# Design review: a minibinder against a copper outer membrane regulator

This site on the copper outer membrane regulator of Alphaproteobacteria posed a mixed chemical problem: covering nonpolar side chains set among threonine hydroxyls and charged groups, which are costly to bury without partners. All structures and binding outcomes here were computed, not measured.

Target sequence, possibly one domain of the protein: MARPREFDIDQAIDGAMEIFWRQGFKATNMPYLLMAMGLTRGSFYKAFEDKESVYFKTLEHYDEKVVTTTVAMLEGCTAAKASDCLMPLFSQSPKSGYGCFICNAMVEVAPENPKVAEKTQDMAQRLKTAIKTVLDKRNVGSSSAQRADLADVILHLYFGFQAMGKSGWPHEDWSERLKRLLEETAPA

Starting binder, 68 residues: VSEPERRRVYSRLSTMLYYFGGFSPAEVRHLLENLDPDELIELLRRRFGGALPFSPEEIRRAIRRFRR

Here is the predicted structure of the unmutated complex.
């Protein structure tokens, strides 16, 4: 009992993040949002201003939990090959059909919401920087500038991979693709 | 080991298993709270390899409070 308020808030935001991720901002009406958060309408308005403010909090929550964890995995990776460090970005997950929450927000909400645009750009930049760190530590390519360009390409491929997954695109083995992209494949 | 550090590690393991590992929320809780610690560590290393950012000791400390 000593800590149920903090737990409940995090669980409520987790629920909101799940429904927004699965079906988007516009398609999620207040009754569905309240159900996903486990809140009554009264409790909701005591804690939150409106649906849009909760959506922004879900992006902050995603940043704190998912982006931060992804950065830690990338920056802490000990594999010799960069492709092995990058594979978690291109692996199937229970969210494969939902797409990337960052990219989904960039497409649906960011065009009409400057705060969401800025937040999603910041999160994408954090991922790009972590990808570059993977490449830097393994001396991929010939210069820091080349590795920055490659990190940007890989980030765009990640967003594309996630977006295509929303359509049910067949899962493909990215291990060999990443090895070829990074020139890690030995000649036959 | 402080309580905030233990919670940070647990939260990140949970995120890794859920978002990258393909496990349901119930499965994640089961793995972190009930699976034998050595088996959990082996599963994490097999699934994430060098991308696993925690030592076996850090993992054991993070899950200790949820074990019988």
């Amino acid at each position: 009992m000593a800590r149920p308020r903090e737990f409940d808030i995090d669980q409520a935001i987790d629920g909101a993040m799940e429904i927004f991720w699965r079906q988007g901002f516009k398609a999620t009406n207040m009754p569905y949002l309240l159900m996903a958060m486990g809140l009554t309408r009264g409790s909701f308005y005591k804690a939150f201003e409106d649906k849009e403010s909760v959506y922004f909090k879900t992006l902050e929550h995603y940043d704190e939990k998912v982006v931060t964890t992804t950065v830690a995995m990338l920056e802490g990776c000990t594999a010799a090959k960069a492709s092995d460090c990058l594979m978690p970005l291109f692996s199937q997950s229970p969210k494969s059909g939902y797409g990337c929450f960052i990219c989904n927000a960039m497409v649906e909400v960011a065009p009409e919401n400057p705060k969401v645009a800025e937040k999603t750009q910041d999160m994408a930049q954090r991922l790009k920087t972590a990808i570059k760190t993977v490449l830097d530590k393994r001396n991929v390519g010939s210069s820091s500038a080349q590795r920055a360009d490659l990190a940007d390409v890989i980030l765009h491929l990640y967003f594309g991979f996630q977006a295509m997954g929303k359509s049910g695109w067949p899962h493909e083995d990215w291990s060999e693709r990443l090895k070829r992209l990074l020139e890690e494949t030995a000649p036959a | 080991v402080s309580e905030p550090e233990r919670r940070r590690v647990y939260s990140r393991l949970s995120t890794m298993l859920y978002y990258f590992g393909g496990f349901s929320p119930a499965e994640v809780r089961h793995l972190l709270e009930n699976l034998d610690p050595d088996e959990l560590i082996e599963l994490l290393r097999r699934r994430f390899g060098g991308a696993l950012p925690f030592s076996p000791e850090e993992i054991r400390r993070a899950i200790r409070r949820f074990r019988r």

The binder initially met the target through helix 1, helix 3 and the following loop. Each mutant was made from the working design, the best up to that point, and compared with it. All edits were to the binder.

## 1. Y18→E

In helix 1, Y18 hydrogen-bonded to target E18 and K95 and lay against that lysine. The mutant was a better predicted binder and became the working design. The new glutamate formed a salt bridge with K95, the likely source of the gain, while binder T15 and Y19 reached target K65.

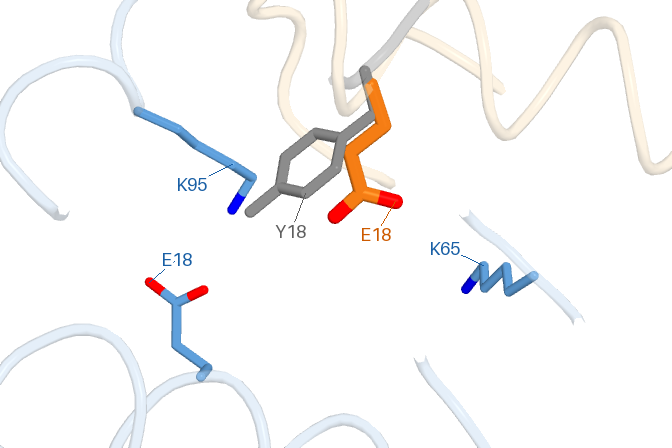
Y18→E near target E18, K65 and K95, with the old side chain gray, the new one orange and target residues blue. Here and below, any dashes link polar atoms that lie close in one sampled model; the text counts only contacts that most of the models share.

## 2. F20→Y + A51→T

F20 in helix 1 rested on target T70, M73 and P88, while loop residue A51 only grazed M73, C77, C85 and P88. The pair was expected to enhance affinity and was kept. Y20 retained the ring's contacts and hydrogen-bonded to T70, and T51 settled against the residues alanine had skimmed. Either the added bond or the fuller packing may have helped.

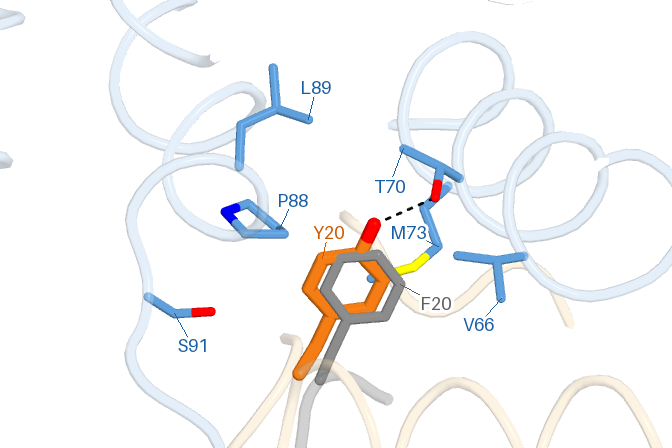
F20→Y among target T70, M73 and P88.

## 3. Y20→M + G50→Y

Y20 held its bond to target T70, and loop residue G50 made a backbone-to-backbone hydrogen bond with target T78. This mutant scored far below the working design and was dropped. M20 lost the T70 bond, and both it and binder T51 lost target P88. Y50 kept the backbone bond and touched T78 and A79. Losing the ring at 20, crowding the loop, or both could explain the fall.

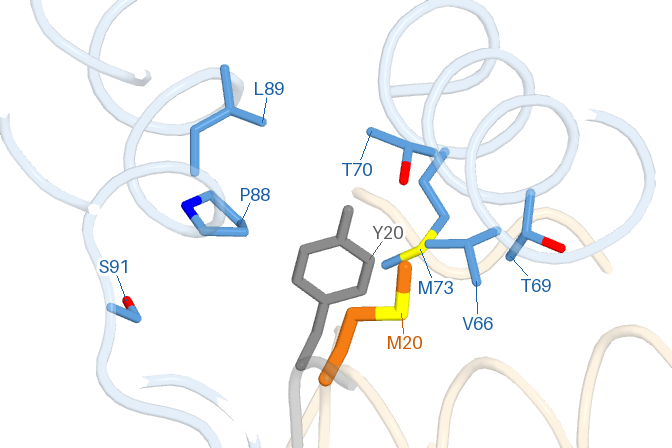
Y20→M beside target T70, M73 and P88.

## 4. R12→N

R12 in helix 1 leaned on target T69. Predicted binding hardly moved, and the edit was not kept. Asparagine hydrogen-bonded to T69 instead, apparently an even trade.

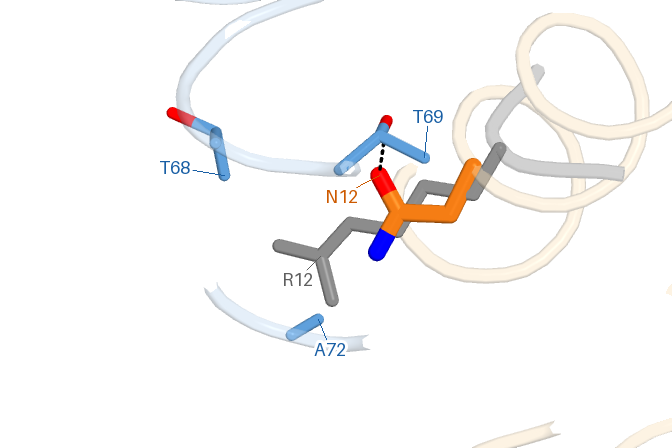
R12→N near target T68, T69 and A72.

## 5. R8→Q + Y19→F

In helix 1, R8 had no lasting target contact, whereas Y19 lay against target W21, V66 and K95. The mutant scored level with the working design, which stood. Q8 found no partner and F19 kept the same neighbours, suggesting that the hydroxyl contributed little.

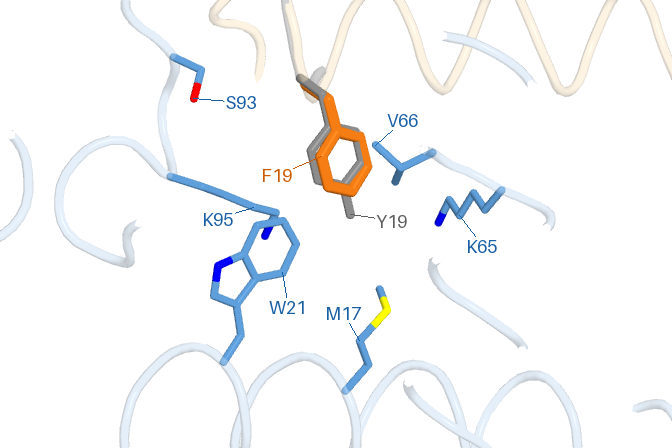
Y19→F among target W21, V66 and K95.

## 6. M16→L + Y20→W + F23→Y

M16 in helix 1 touched target M73, Y20 sat on T70, M73 and P88, and loop residue F23 brushed target P94. By the model, the mutant was much less likely to bind, and it was discarded. L16 and Y23 made only glancing contact. W20 kept the T70 bond and reached target L89 and Y158, but both it and binder F48 lost M73. Although binder P53 gained that methionine, poorer coverage of it plausibly contributed.

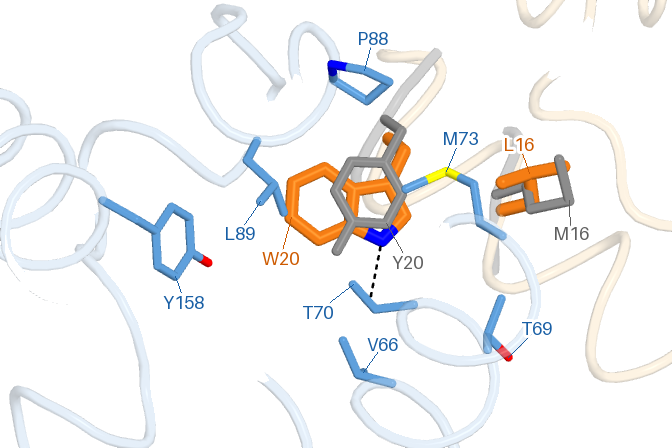
Y20→W + M16→L with target T70, M73, L89 and Y158.

## 7. R12→H + Y19→P + F48→V

R12 contacted target T69, Y19 met W21, V66 and K95, and F48 in helix 3 covered M73. The combination was a far poorer predicted binder and was rejected. It could not be placed reliably on the target, so its contacts were unknown. Proline may have disrupted helix 1, and two interface rings were removed, but no single edit could be blamed.

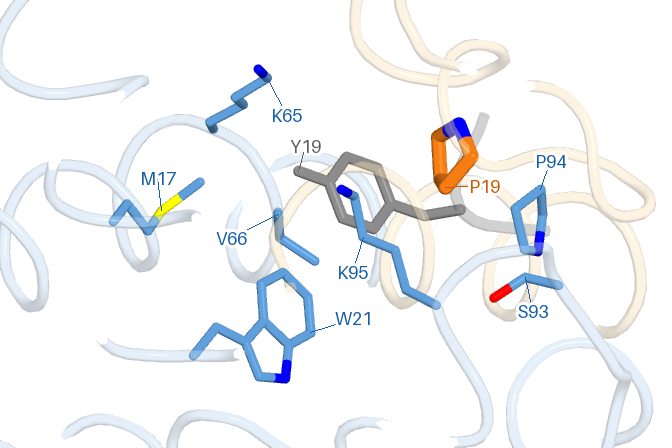
Y19→P, laid onto the earlier design's pose, near target W21, V66 and K95.

## 8. F48→Y + G50→Y

F48 rested on target M73, and G50 bonded to the backbone of target T78. Together the edits were expected to hurt greatly, and neither was kept. Both interactions survived, and Y50 also touched target A79, so the contacts did not explain the loss. Its overlap with mutant 3 cast suspicion on G50→Y, which was never tested alone.

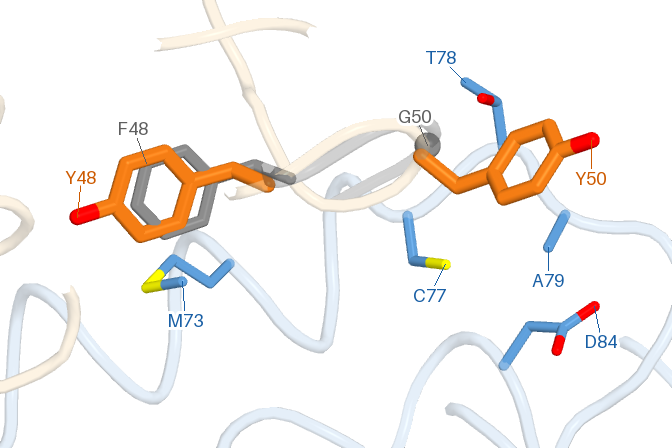
G50→Y + F48→Y beside target M73, T78 and A79.

## 9. R12→N + P25→K + G50→A

R12 lay on target T69, P25 in helix 2 had no stable target partner, and G50 held the backbone bond to target T78. The mutant scored above the working design and replaced it. N12 hydrogen-bonded to T69, and K25 formed a salt bridge with target D14, though close to the like-charged target K65. A50 kept the backbone bond while nestling against T78 and A79, and binder P53 regained target M73. Since R12→N alone had been neutral, the salt bridge or the added methyl group seemed the likelier cause.

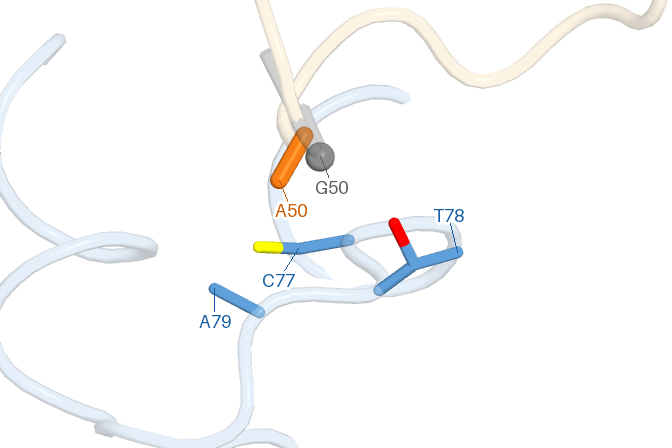
G50→A next to target C77, T78 and A79.

## 10. Y20→V

Y20 bonded to target T70 and covered M73 and P88. This single edit was expected to reduce affinity sharply and was dropped. Valine touched target T69 and M73 but lost the T70 bond and P88. Binder N12, T15 and Y19 lost interactions with target T69, V66 and W21, respectively. Target D14 gained a hydrogen bond with Y19 but also a like-charged neighbour in binder E18. A short, branched side chain probably could not fill tyrosine's place, letting helix 1 shift.

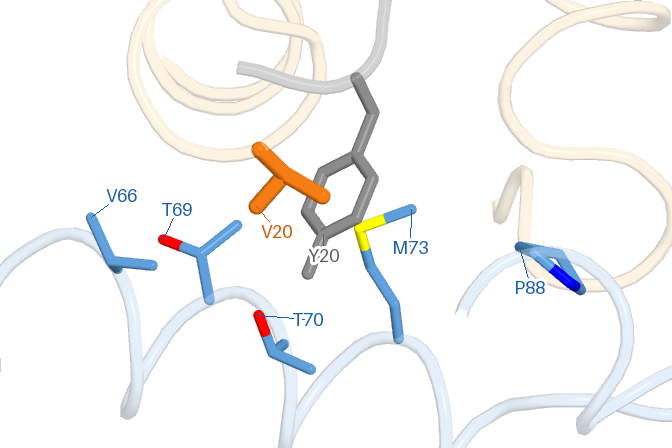
Y20→V among target T69, T70, M73 and P88.

## 11. Y19→F + S24→T + L35→E

Y19 now touched target M17, W21, V66 and K95, while loop residues S24 and L35 had no regular target contact. The mutant was about as likely to bind, by the model, and was set aside. F19 kept those neighbours and added target K65, the loop positions stayed unengaged, and binder E18 came near the like-charged target E18. These changes were apparently minor or offsetting.

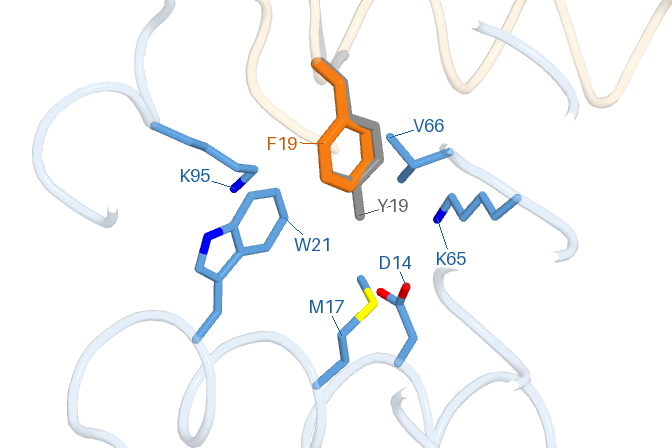
Y19→F with target M17, W21, K65 and V66.

## 12. V1→M + E3→D + Y19→F

V1 and E3, at the binder's N-terminal end, did not engage the target, and Y19 occupied the patch around target W21. Expected affinity was essentially unchanged, so the working design stayed. M1 and D3 remained free, and F19 reproduced tyrosine's contacts, again suggesting that the ring sufficed.

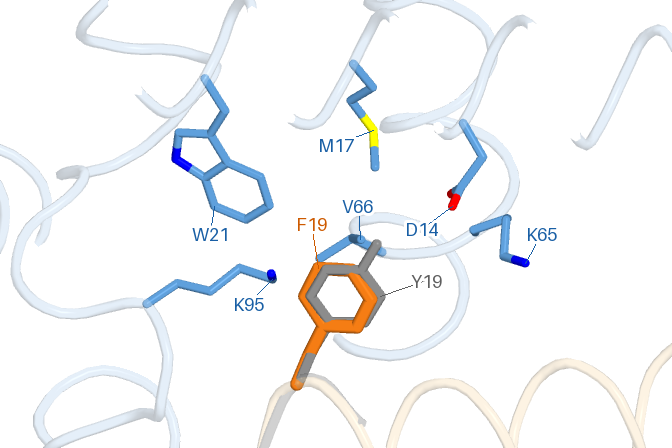
Y19→F near target M17, W21, V66 and K95.

## 13. Y19→F + L35→E

Y19 contacted target M17, W21, V66 and K95, and L35 lacked a target partner. The pair was predicted neither to help nor to hurt and was not adopted. E35 stayed unengaged, F19 retained only W21 and V66, and binder A50 no longer rested against target T78. The lost contacts may have been marginal.

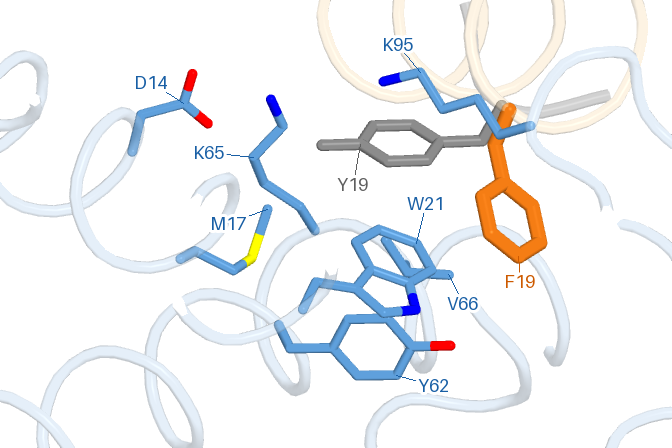
Y19→F beside target W21, Y62 and V66.

## 14. P56→A

P56 in helix 4 made no persistent target contact. The mutant scored about the same and was not kept. Alanine made none either, which probably explained the indifference.

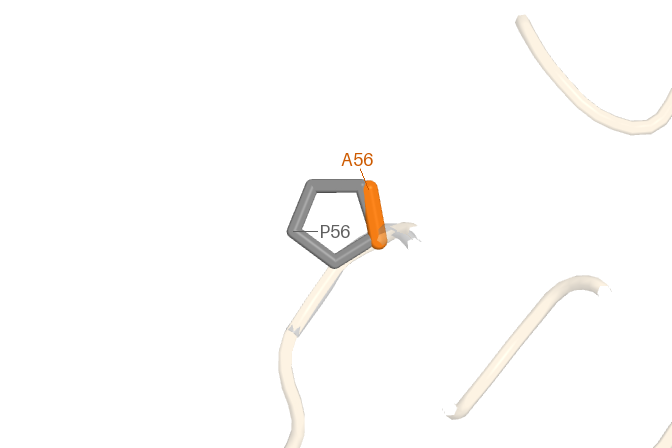
P56→A, with no target residue close enough to draw.

## 15. Y19→F + E58→Q

Y19 lay on the patch around target W21, while E58 in helix 4 was outside the interface. The result was a comparable predicted binder, leaving the working design in place. F19 held the patch and added target K65, and Q58 found no partner. Neither the hydroxyl nor the charge seemed necessary.

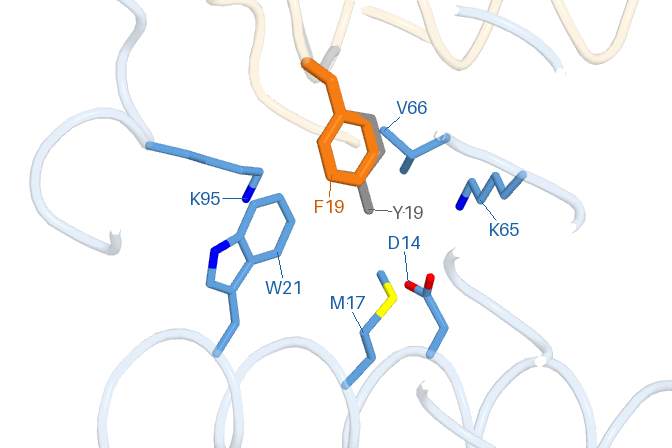
Y19→F among target M17, W21, K65 and K95.

## 16. Y20→F + A50→G + T51→A

These edits restored starting residues. Y20 had bonded to target T70, A50 had touched T78 and A79, and T51 had met C85 and P88. The mutant was less likely to bind, by the model, and was dropped. F20 kept ring contacts without the hydrogen bond, G50 kept only its backbone bond, and A51 lost C85, although binder P53 gained target G76. Any of these losses could have contributed.

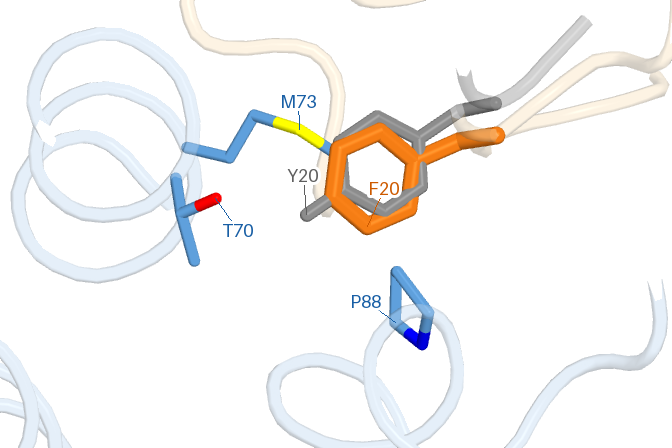
Y20→F against target T70, M73 and P88.

## 17. K25→R + F48→T

K25 paired with target D14, and F48 covered target M73. Scoring far below the working design, this mutant was rejected. R25 preserved the salt bridge, but T48 touched target P88 instead of M73, and binder A50 lost its backbone bond and its contacts with target T78 and A79. Removing the ring was the likelier cause, perhaps because it had positioned the loop.

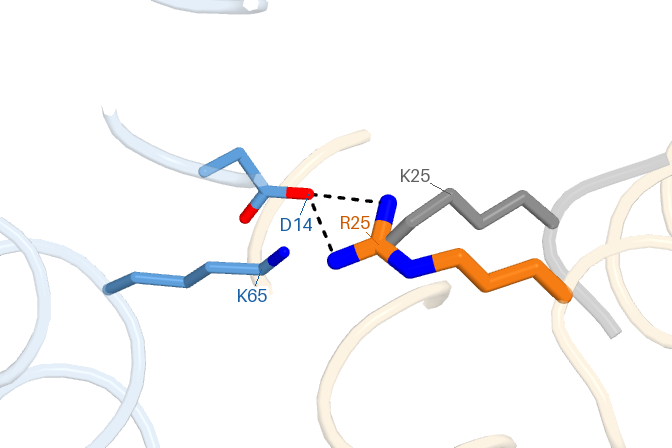
K25→R near target D14 and K65.

## 18. S14→A

Binder S14 in helix 1 had no consistent target contact. The edit left predicted binding about where it was and was not carried forward. Alanine also stayed unengaged, so the interface probably felt little change.

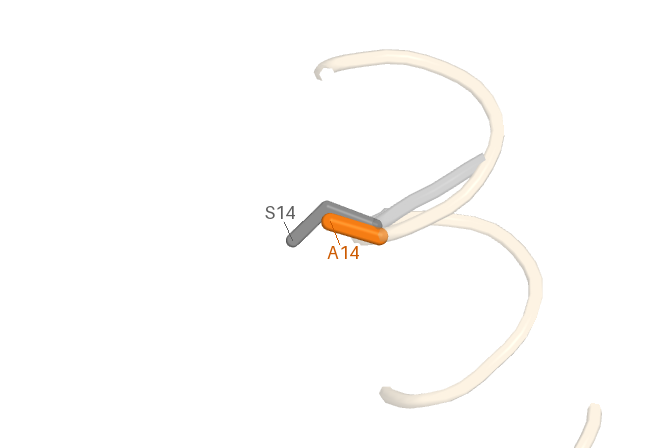
S14→A, with no target residue near enough to show.

## The final design

Mutant 9 was the overall best, and a far better predicted binder than the start, with a confidently modelled interface. It carried R12→N + Y18→E + F20→Y + P25→K + G50→A + A51→T.

Final sequence: VSEPERRRVYSNLSTMLEYYGGFSKAEVRHLLENLDPDELIELLRRRFGATLPFSPEEIRRAIRRFRR

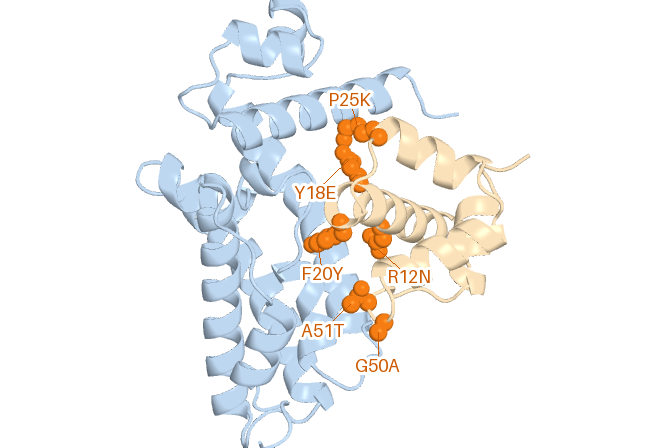
The final complex, with the target pale blue, the binder pale orange and side chains that differ from the start as orange spheres.

## What this target wants from a binder

The predictions favored nonpolar cover for target M73, supplied by binder M16, Y20, F48 and P53. Tyrosine suited position 20, combining a ring against target P88 with a hydrogen bond to T70. At binder position 19, either tyrosine or phenylalanine served against target W21 and V66. Binder T15 also lay on V66 and T69, and position 12 accepted arginine or asparagine.

In the binder's loop, the favored designs had small side chains: A50, backbone-bonded to target T78, and T51 against target C85 and P88. They also placed binder E18 near target K95 and binder K25 opposite target D14, though only the glutamate's benefit was isolated.

The predictions most clearly disfavored valine at binder position 20. Other large losses came in combinations, which argued for caution with methionine or tryptophan at 20, leucine at 16, proline at 19, tyrosine at 50 and replacements for F48. Edits away from the interface offered no predicted gain.